The target is the bacterial peptide methionine sulfoxide reductase MsrB.

Target sequence: MSNNQDRPGQITDESLRERLSPEAYAVTRRAGTEPPFSGRYYDHHETGIYHCICCDAPLFSSEHKFDSGSGWPSYWQPVSGDALSVVRDTSHGMIREEVRCARCDAHLGHVFPDGPPPTGLRYCINSLSLDFKAAHK

Starting minibinder: DDELFEEVLKLVKVKLGNEDQFKKFKKEAKKKFKRVKDLRKRVLNGEDSKETIREYRHAMLVFYYFIMEILYAD

A model of the two together, with the target as the first chain:
Amino acid sequence: MSNNQDRPGQITDESLRERLSPEAYAVTRRAGTEPPFSGRYYDHHETGIYHCICCDAPLFSSEHKFDSGSGWPSYWQPVSGDALSVVRDTSHGMIREEVRCARCDAHLGHVFPDGPPPTGLRYCINSLSLDFKAAHK
Amino acid sequence: DDELFEEVLKLVKVKLGNEDQFKKFKKEAKKKFKRVKDLRKRVLNGEDSKETIREYRHAMLVFYYFIMEILYAD
Repeated sequence: MSNNQDRPGQITDESLRERLSPEAYAVTRRAGTEPPFSGRYYDHHETGIYHCICCDAPLFSSEHKFDSGSGWPSYWQPVSGDALSVVRDTSHGMIREEVRCARCDAHLGHVFPDGPPPTGLRYCINSLSLDFKAAHK
Repeated sequence: DDELFEEVLKLVKVKLGNEDQFKKFKKEAKKKFKRVKDLRKRVLNGEDSKETIREYRHAMLVFYYFIMEILYAD
């Protein structure tokens, strides 16, 4: 067993495979999508911050969460402008913008232009990529 | 149209495979589809203000992405 501590930017594939559920690993590292209405957070309404399950970076605030009815948690903006990276995805005959954690490159989901004011954006995120930390706990 | 919507639901049912997830999807899909149909009817009946057309376009986008997220989720 390596004595390496988690260093900034030093998340290894091996450590993730050991720590994450197979499902969370498939979503974050293999760009999978959880089934709709299956995750922890699509109908979740607690106050707090959603963090990257891989690297613990803060990604989304409950303040920006809204009920889209889509079966996945939805946000109209990230917690900060530096939280995410966006990559164009032209697969499946549909143009989508893939959303990744800017720190560790974990796949989170996609962003769409059908969201509410003020941004008009809907970040459609896999619950399996997130770890919620309640403000009241 | 209603016939195309029912065909889309059949495709989604096969794709999801989970009865509870499909039931929740179907309930929400019908709600979104009804909103599109209601707005379309209003526009066709002459209610064509900027606000009504904007609502109609947005409802169309919401419905489109709601369906396509399932069908193209690989």

All structures and binding effects here are computed rather than measured, and may be mistaken.

## Positions 16, 65 and 66

What is the verdict on L16V/Y65G/F66L: a help, a hindrance or neither for binding?

A predicted hindrance, so the starting design remains the running best. Its Tyr65 lies against the target's Met94, Phe112, Pro113 and Asp114, while its Leu16 and Phe66 meet the target's Pro36 and Ser70. All three side chains shrink, plausibly giving up too much packing, and no reliable pose emerges.

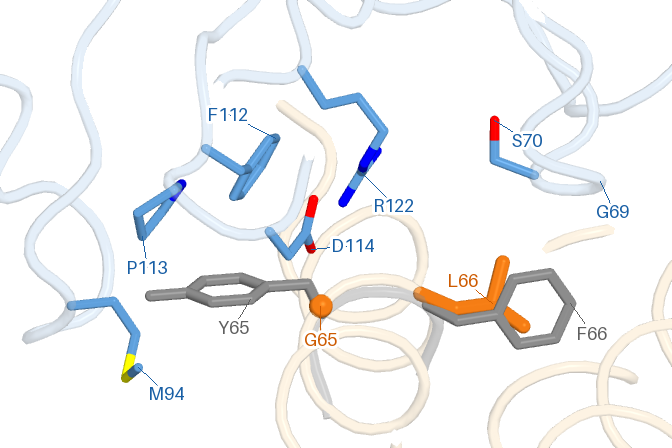
Y65G/F66L near the target's Ser70, Met94 and Phe112, with old side chains gray, new ones orange and target residues blue. The close-ups each come from a single predicted structure, whose polar contacts are dashed; the text counts only contacts that most of the models share.

## Positions 28, 61 and 73

What does E28S/L61F/A73E do to affinity?

It reduces predicted affinity. The binder's Glu28 rests on the target's Gly69 and its Leu61 on the target's Asp114, while its Ala73 has no steady partner. This candidate's placement is uncertain, so contacts cannot identify the cause.

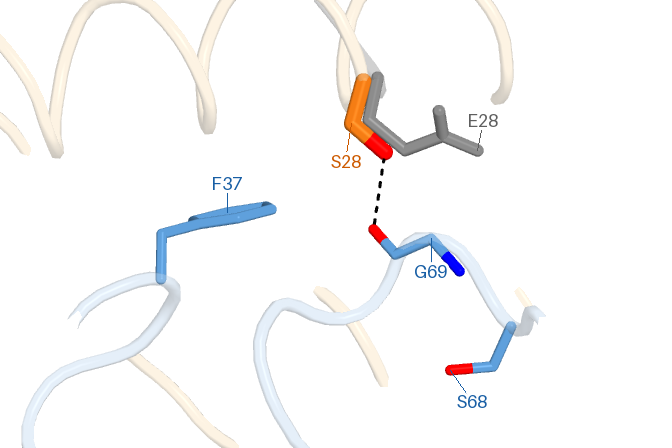
E28S beside the target's Phe37, Ser68 and Gly69.

## Positions 21, 62 and 65

Does Q21I/V62H/Y65Q strengthen, weaken or preserve binding?

It greatly weakens binding, by this estimate, leaving no dependable pose. Originally, the binder's Gln21 grazes the target's Pro35–Ser38 loop and its Val62 meets the target's Asp114. Trading the binder's Tyr65 ring for a flexible, polar glutamine may be costly, although the substitutions cannot be separated.

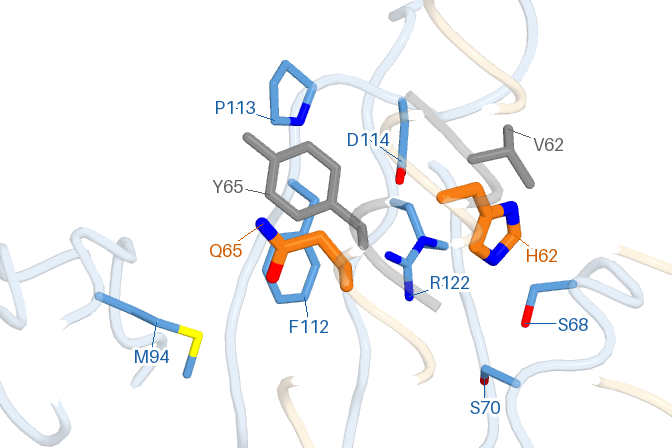
Y65Q/V62H near the target's Met94, Phe112 and Asp114.

## Positions 65 and 73

Is Y65F/A73P a help, a hindrance or neither?

Neither, really, in the prediction, and it is not kept. The binder's Phe65 holds the target's Phe112, Pro113 and Asp114 but loses Met94. The binder's Pro73 now meets the target's Thr33, and its tail gains hydrogen bonds to the target's Thr33 and Arg96. The ring seems to matter more than the hydroxyl, though these gains could mask a cost.

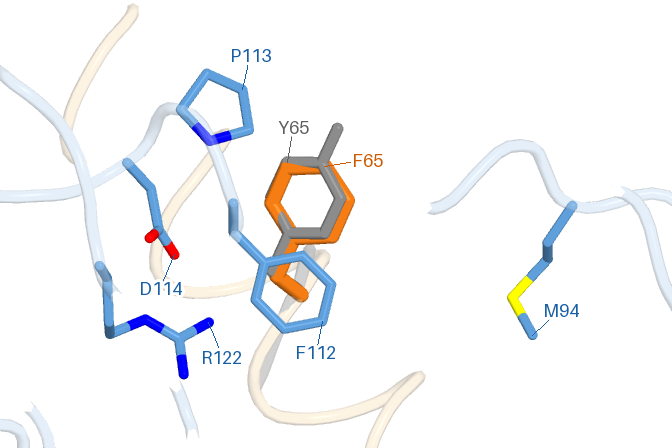
Y65F beside the target's Met94, Phe112, Pro113 and Asp114.

## Positions 21 and 74

How does Q21R/D74K affect affinity?

Predicted affinity falls sharply. Both substitutions add positive charge, one on the binder's second helix and one at its tip, where Asp74 lies against the target's His92. With no trustworthy pose, neither can be singled out.

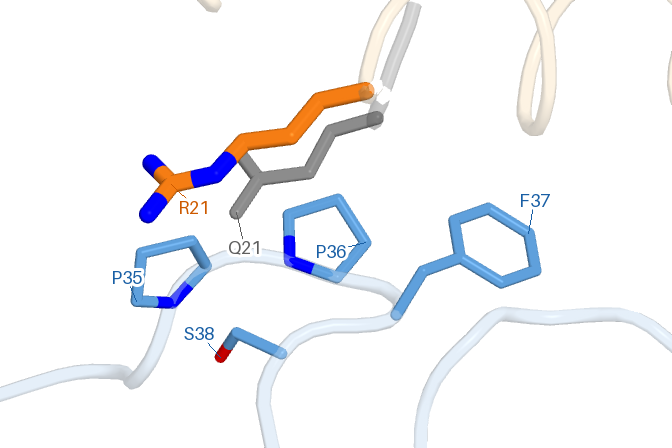
Q21R laid onto the earlier design's pose, near the target's Pro35–Ser38.

## Positions 21 and 58

What is the best estimate for Q21L/H58F: stronger, weaker or unchanged binding?

Weaker, by this estimate. Leucine replaces the binder's lightly engaged Gln21, and phenylalanine replaces its His58, which hydrogen-bonds to the backbone of the target's Asp114. A phenyl ring cannot make that bond, which may help explain why the candidate finds no clear placement.

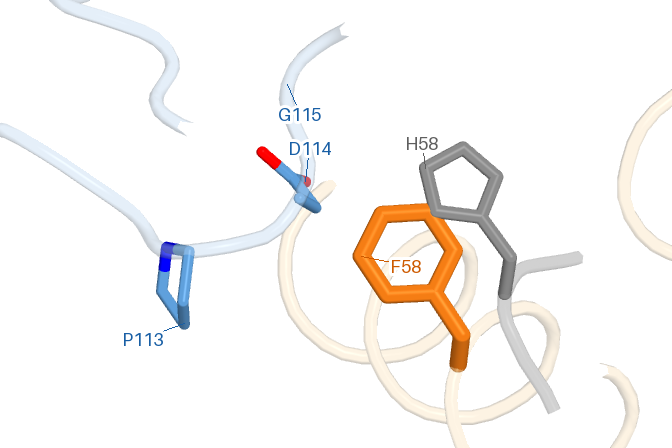
H58F beside the target's Pro113, Asp114 and Gly115.

## Positions 16, 61 and 66

Does L16W/L61Q/F66Y help, hinder or do neither?

It is predicted to hinder. The binder's Trp16 reaches the target's Pro35 as well as Pro36, its Tyr66 stays on the target's Ser70, and its Asp74 gains a hydrogen bond to the target's His92. However, the binder's Gln61 only brushes the target's Asp114, where leucine sat firmly. That loss may outweigh the additions.

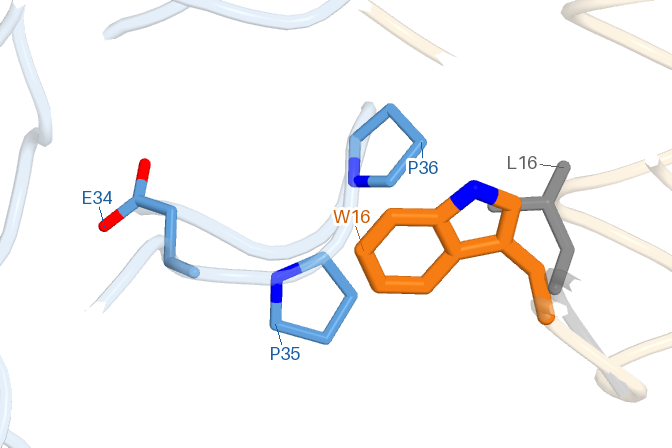
L16W beside the target's Glu34, Pro35 and Pro36.

## Positions 65, 68 and 69

What happens to affinity with Y65K/M68I/E69Q?

It drops steeply in the prediction, and the pose becomes unreliable. These substitutions on the binder's third helix remove the Tyr65 ring, alter Met68 where it meets the target's Met94, and neutralize Glu69, which forms a salt bridge with the target's Arg122. Ring loss is again a suspect, but is not isolated.

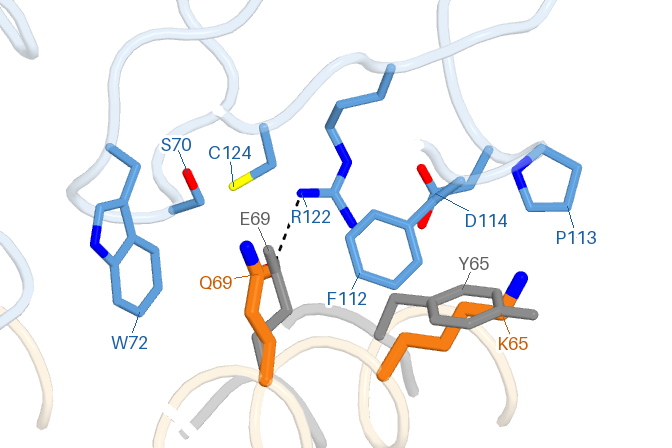
E69Q/Y65K near the target's Trp72, Phe112 and Arg122.

## Positions 32 and 66

Is binding strengthened, weakened or preserved by K32E/F66Y?

Greatly weakened, by this estimate, with no settled pose. The binder's Lys32 donates a hydrogen bond to the backbone of the target's Ser68, which glutamate cannot do. Since an earlier candidate keeps its pose with Tyr66 against the target's Ser70, the charge reversal is the likelier cause.

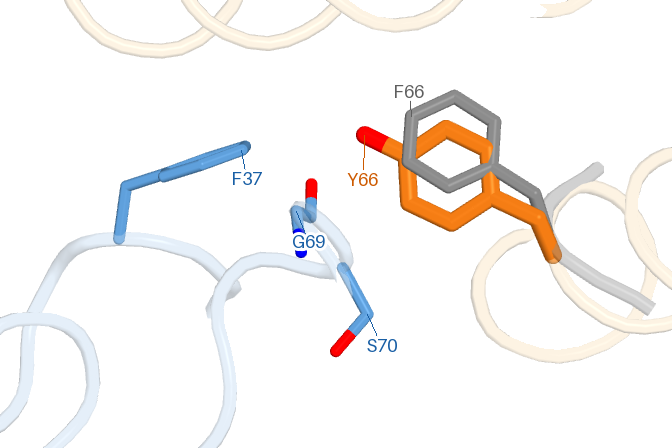
F66Y laid onto the earlier design's pose, near the target's Phe37, Gly69 and Ser70.

## Positions 28, 58 and 72

What is the verdict on E28F/H58F/Y72I?

A hindrance to predicted binding. The candidate puts a bulky ring where the binder's Glu28 meets the target's Gly69, removes the hydrogen-bonding side chain of the binder's His58, and takes its Tyr72 ring off the target's Met94. Any could contribute, and the pose is too uncertain to tell.

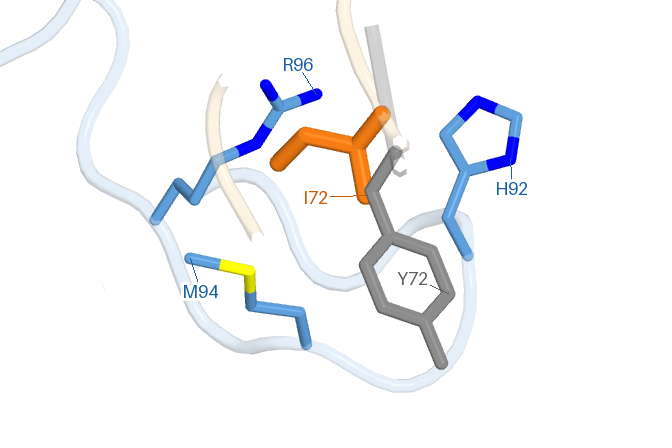
Y72I laid onto the earlier design's pose, near the target's His92, Met94 and Arg96.

## Positions 69 and 74

What does E69Q/D74N do to affinity?

It raises predicted affinity greatly, making this candidate the running best. The binder's Gln69 still lies against the target's Trp72 and Phe112, with a hydrogen bond to Arg122 replacing the salt bridge. The binder's Asn74 touches the target's His92 more lightly than aspartate did. A neutral amide may be easier to bury beside aromatic rings, but both substitutions remove negative charge and neither earns the credit alone.

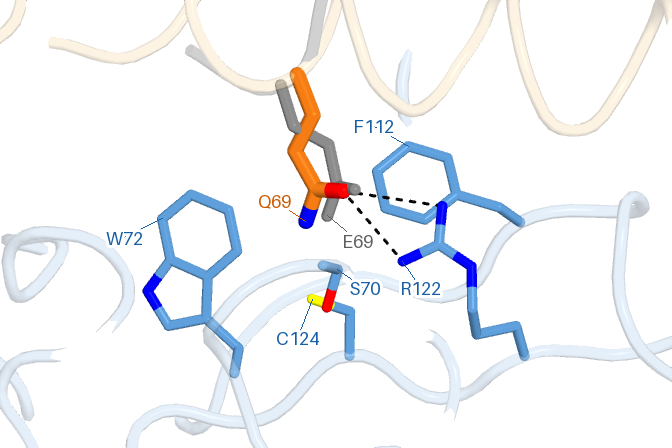
E69Q beside the target's Trp72, Phe112 and Arg122.

## Positions 21, 28 and 65

Does Q21R/E28Q/Y65N strengthen, weaken or preserve binding?

It weakens predicted binding greatly against the new running best. Two substitutions on the binder's second helix, facing the target's Pro35–Ser38 loop and Gly69, accompany a small, polar replacement for its Tyr65. As in every candidate so far without a ring there, no convincing pose appears.

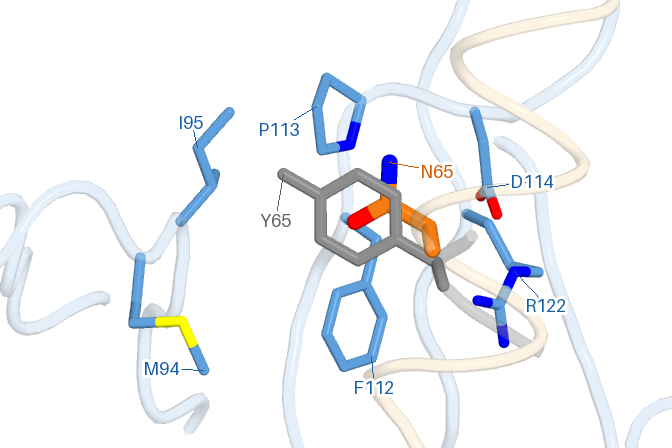
Y65N near the target's Met94, Phe112, Pro113 and Asp114.

## Positions 21, 28 and 70

Is Q21R/E28Q/I70T a help, a hindrance or neither?

A predicted help, and it becomes the running best. The binder's Arg21 lies along the target's Pro35, Phe37 and Ser38, which glutamine only skimmed, perhaps because arginine reaches farther. The binder's Gln28 stays on the target's Gly69, and its Leu61 gains the target's Pro113. Its Thr70 largely gives up isoleucine's contact with the target's Pro36 and Trp72. Credit cannot be divided, but the shared Q21R/E28Q points toward Y65N as the previous candidate's problem.

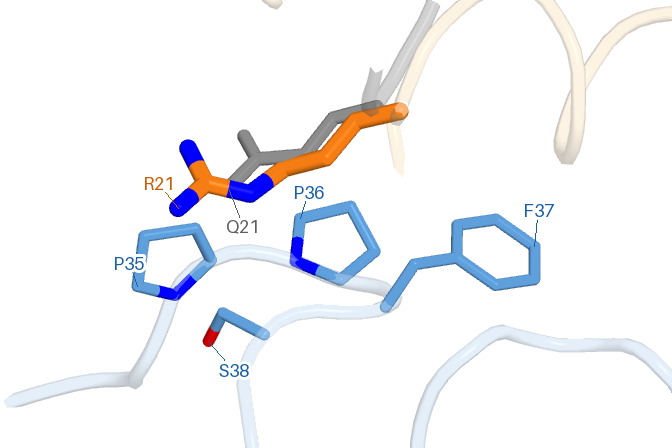
Q21R beside the target's Pro35, Pro36, Phe37 and Ser38.

## Positions 11, 21 and 69

How does L11A/R21W/Q69N affect affinity?

It sharply reduces the expected affinity. The binder's Trp21 keeps arginine's partners, and its position 11 has no steady target contact either way. Its Asn69 still meets the target's Trp72 and Phe112 but loses the hydrogen bond to Arg122, probably being too short. The binder's Tyr65 also slips off the target's Met94. These losses may account for the drop.

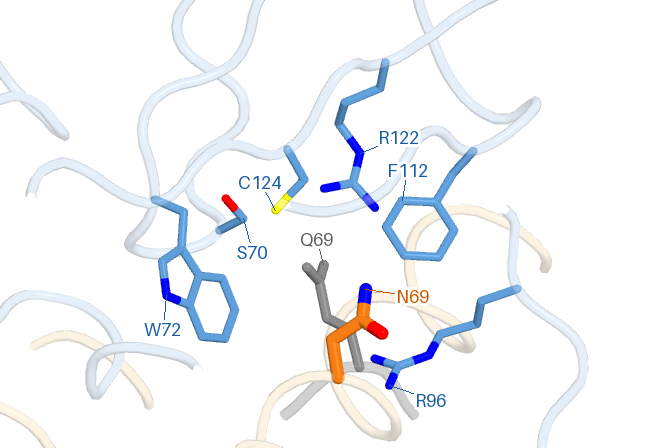
Q69N beside the target's Trp72, Phe112 and Arg122.

## Positions 16, 21 and 24

What is the best estimate for binding with L16K/R21Y/K24L?

Much weaker, by this estimate. The binder's Lys16 loses leucine's contact with the target's Pro36, and its Tyr21 merely grazes that proline, giving up arginine's partners. Its Leu24 stays on the target's Phe37 but cannot replace lysine's hydrogen bond to Tyr42. Together they appear to loosen this edge of the interface.

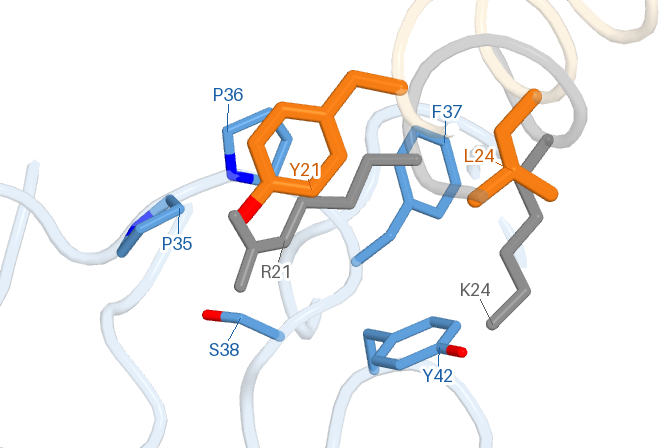
R21Y/K24L near the target's Pro35–Ser38 and Tyr42.

## Positions 63 and 73

Does F63L/A73P help, hinder or do neither?

It hinders in the prediction and is not kept. The binder's Pro73 trades alanine's contact with the target's Trp72 for packing and a backbone hydrogen bond to Thr33. The binder's Leu61, Tyr72 and Asn74 lose packing against the target's Pro113, Met94 and His92, respectively. Its position 63 makes no steady target contact, so any effect there is probably indirect. Proline is tolerated in an earlier candidate, so context may matter.

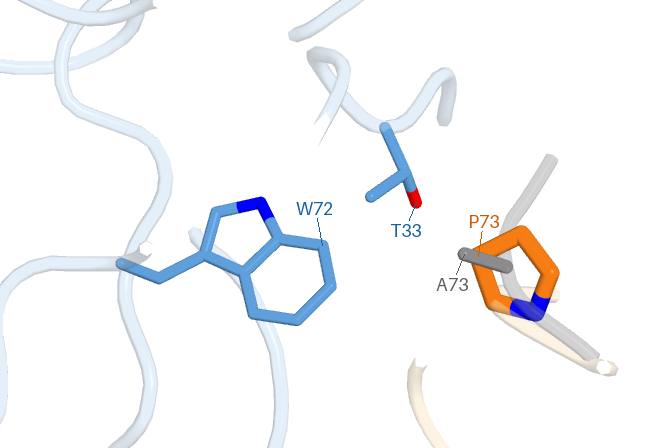
A73P beside the target's Thr33 and Trp72.

## What the predictions favor

The best design overall carries Q21R/E28Q/E69Q/I70T/D74N. It has a confidently modelled interface and is predicted to bind far better than the start.

Final sequence: DDELFEEVLKLVKVKLGNEDRFKKFKKQAKKKFKRVKDLRKRVLNGEDSKETIREYRHAMLVFYYFIMQTLYAN

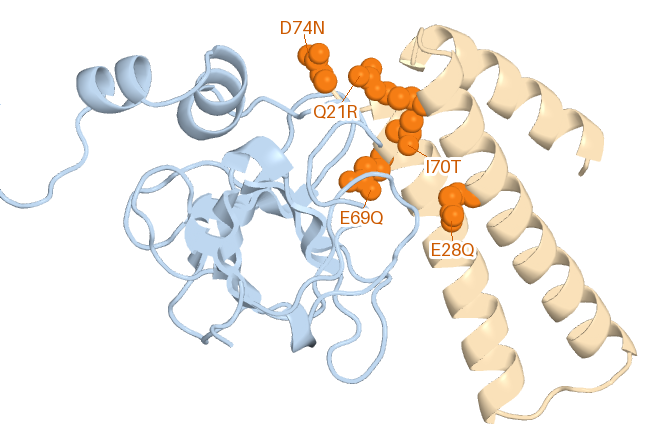
The whole final complex, with the target pale blue, the binder pale orange and side chains that differ from the start as orange spheres.

On the binder's third helix, the predictions favor an aromatic ring at 65 against the target's Phe112–Asp114, and glutamine at 69, long enough to reach the target's Arg122. The binder's His58 bonds to the target's backbone at Asp114 and Gly115, with its Leu61 and Val62 packed alongside. Its Met68 and Tyr72 cover the target's Met94, and its neutral Asn74 now hydrogen-bonds to the target's His92.

Along the target's Pro35–Ser38 loop, the favored binder offers hydrophobic Leu16 and long Arg21. Its Lys24 and Lys32 supply hydrogen bonds to the target's Tyr42 and Ser68, and its Gln28 rests on the target's Gly69.

Because the substitutions come in groups, single-position preferences remain inferences. The predictions argue against losing the binder's ring at 65, shortening its Gln69, or removing the hydrogen-bond donors at its positions 24, 32 and 58.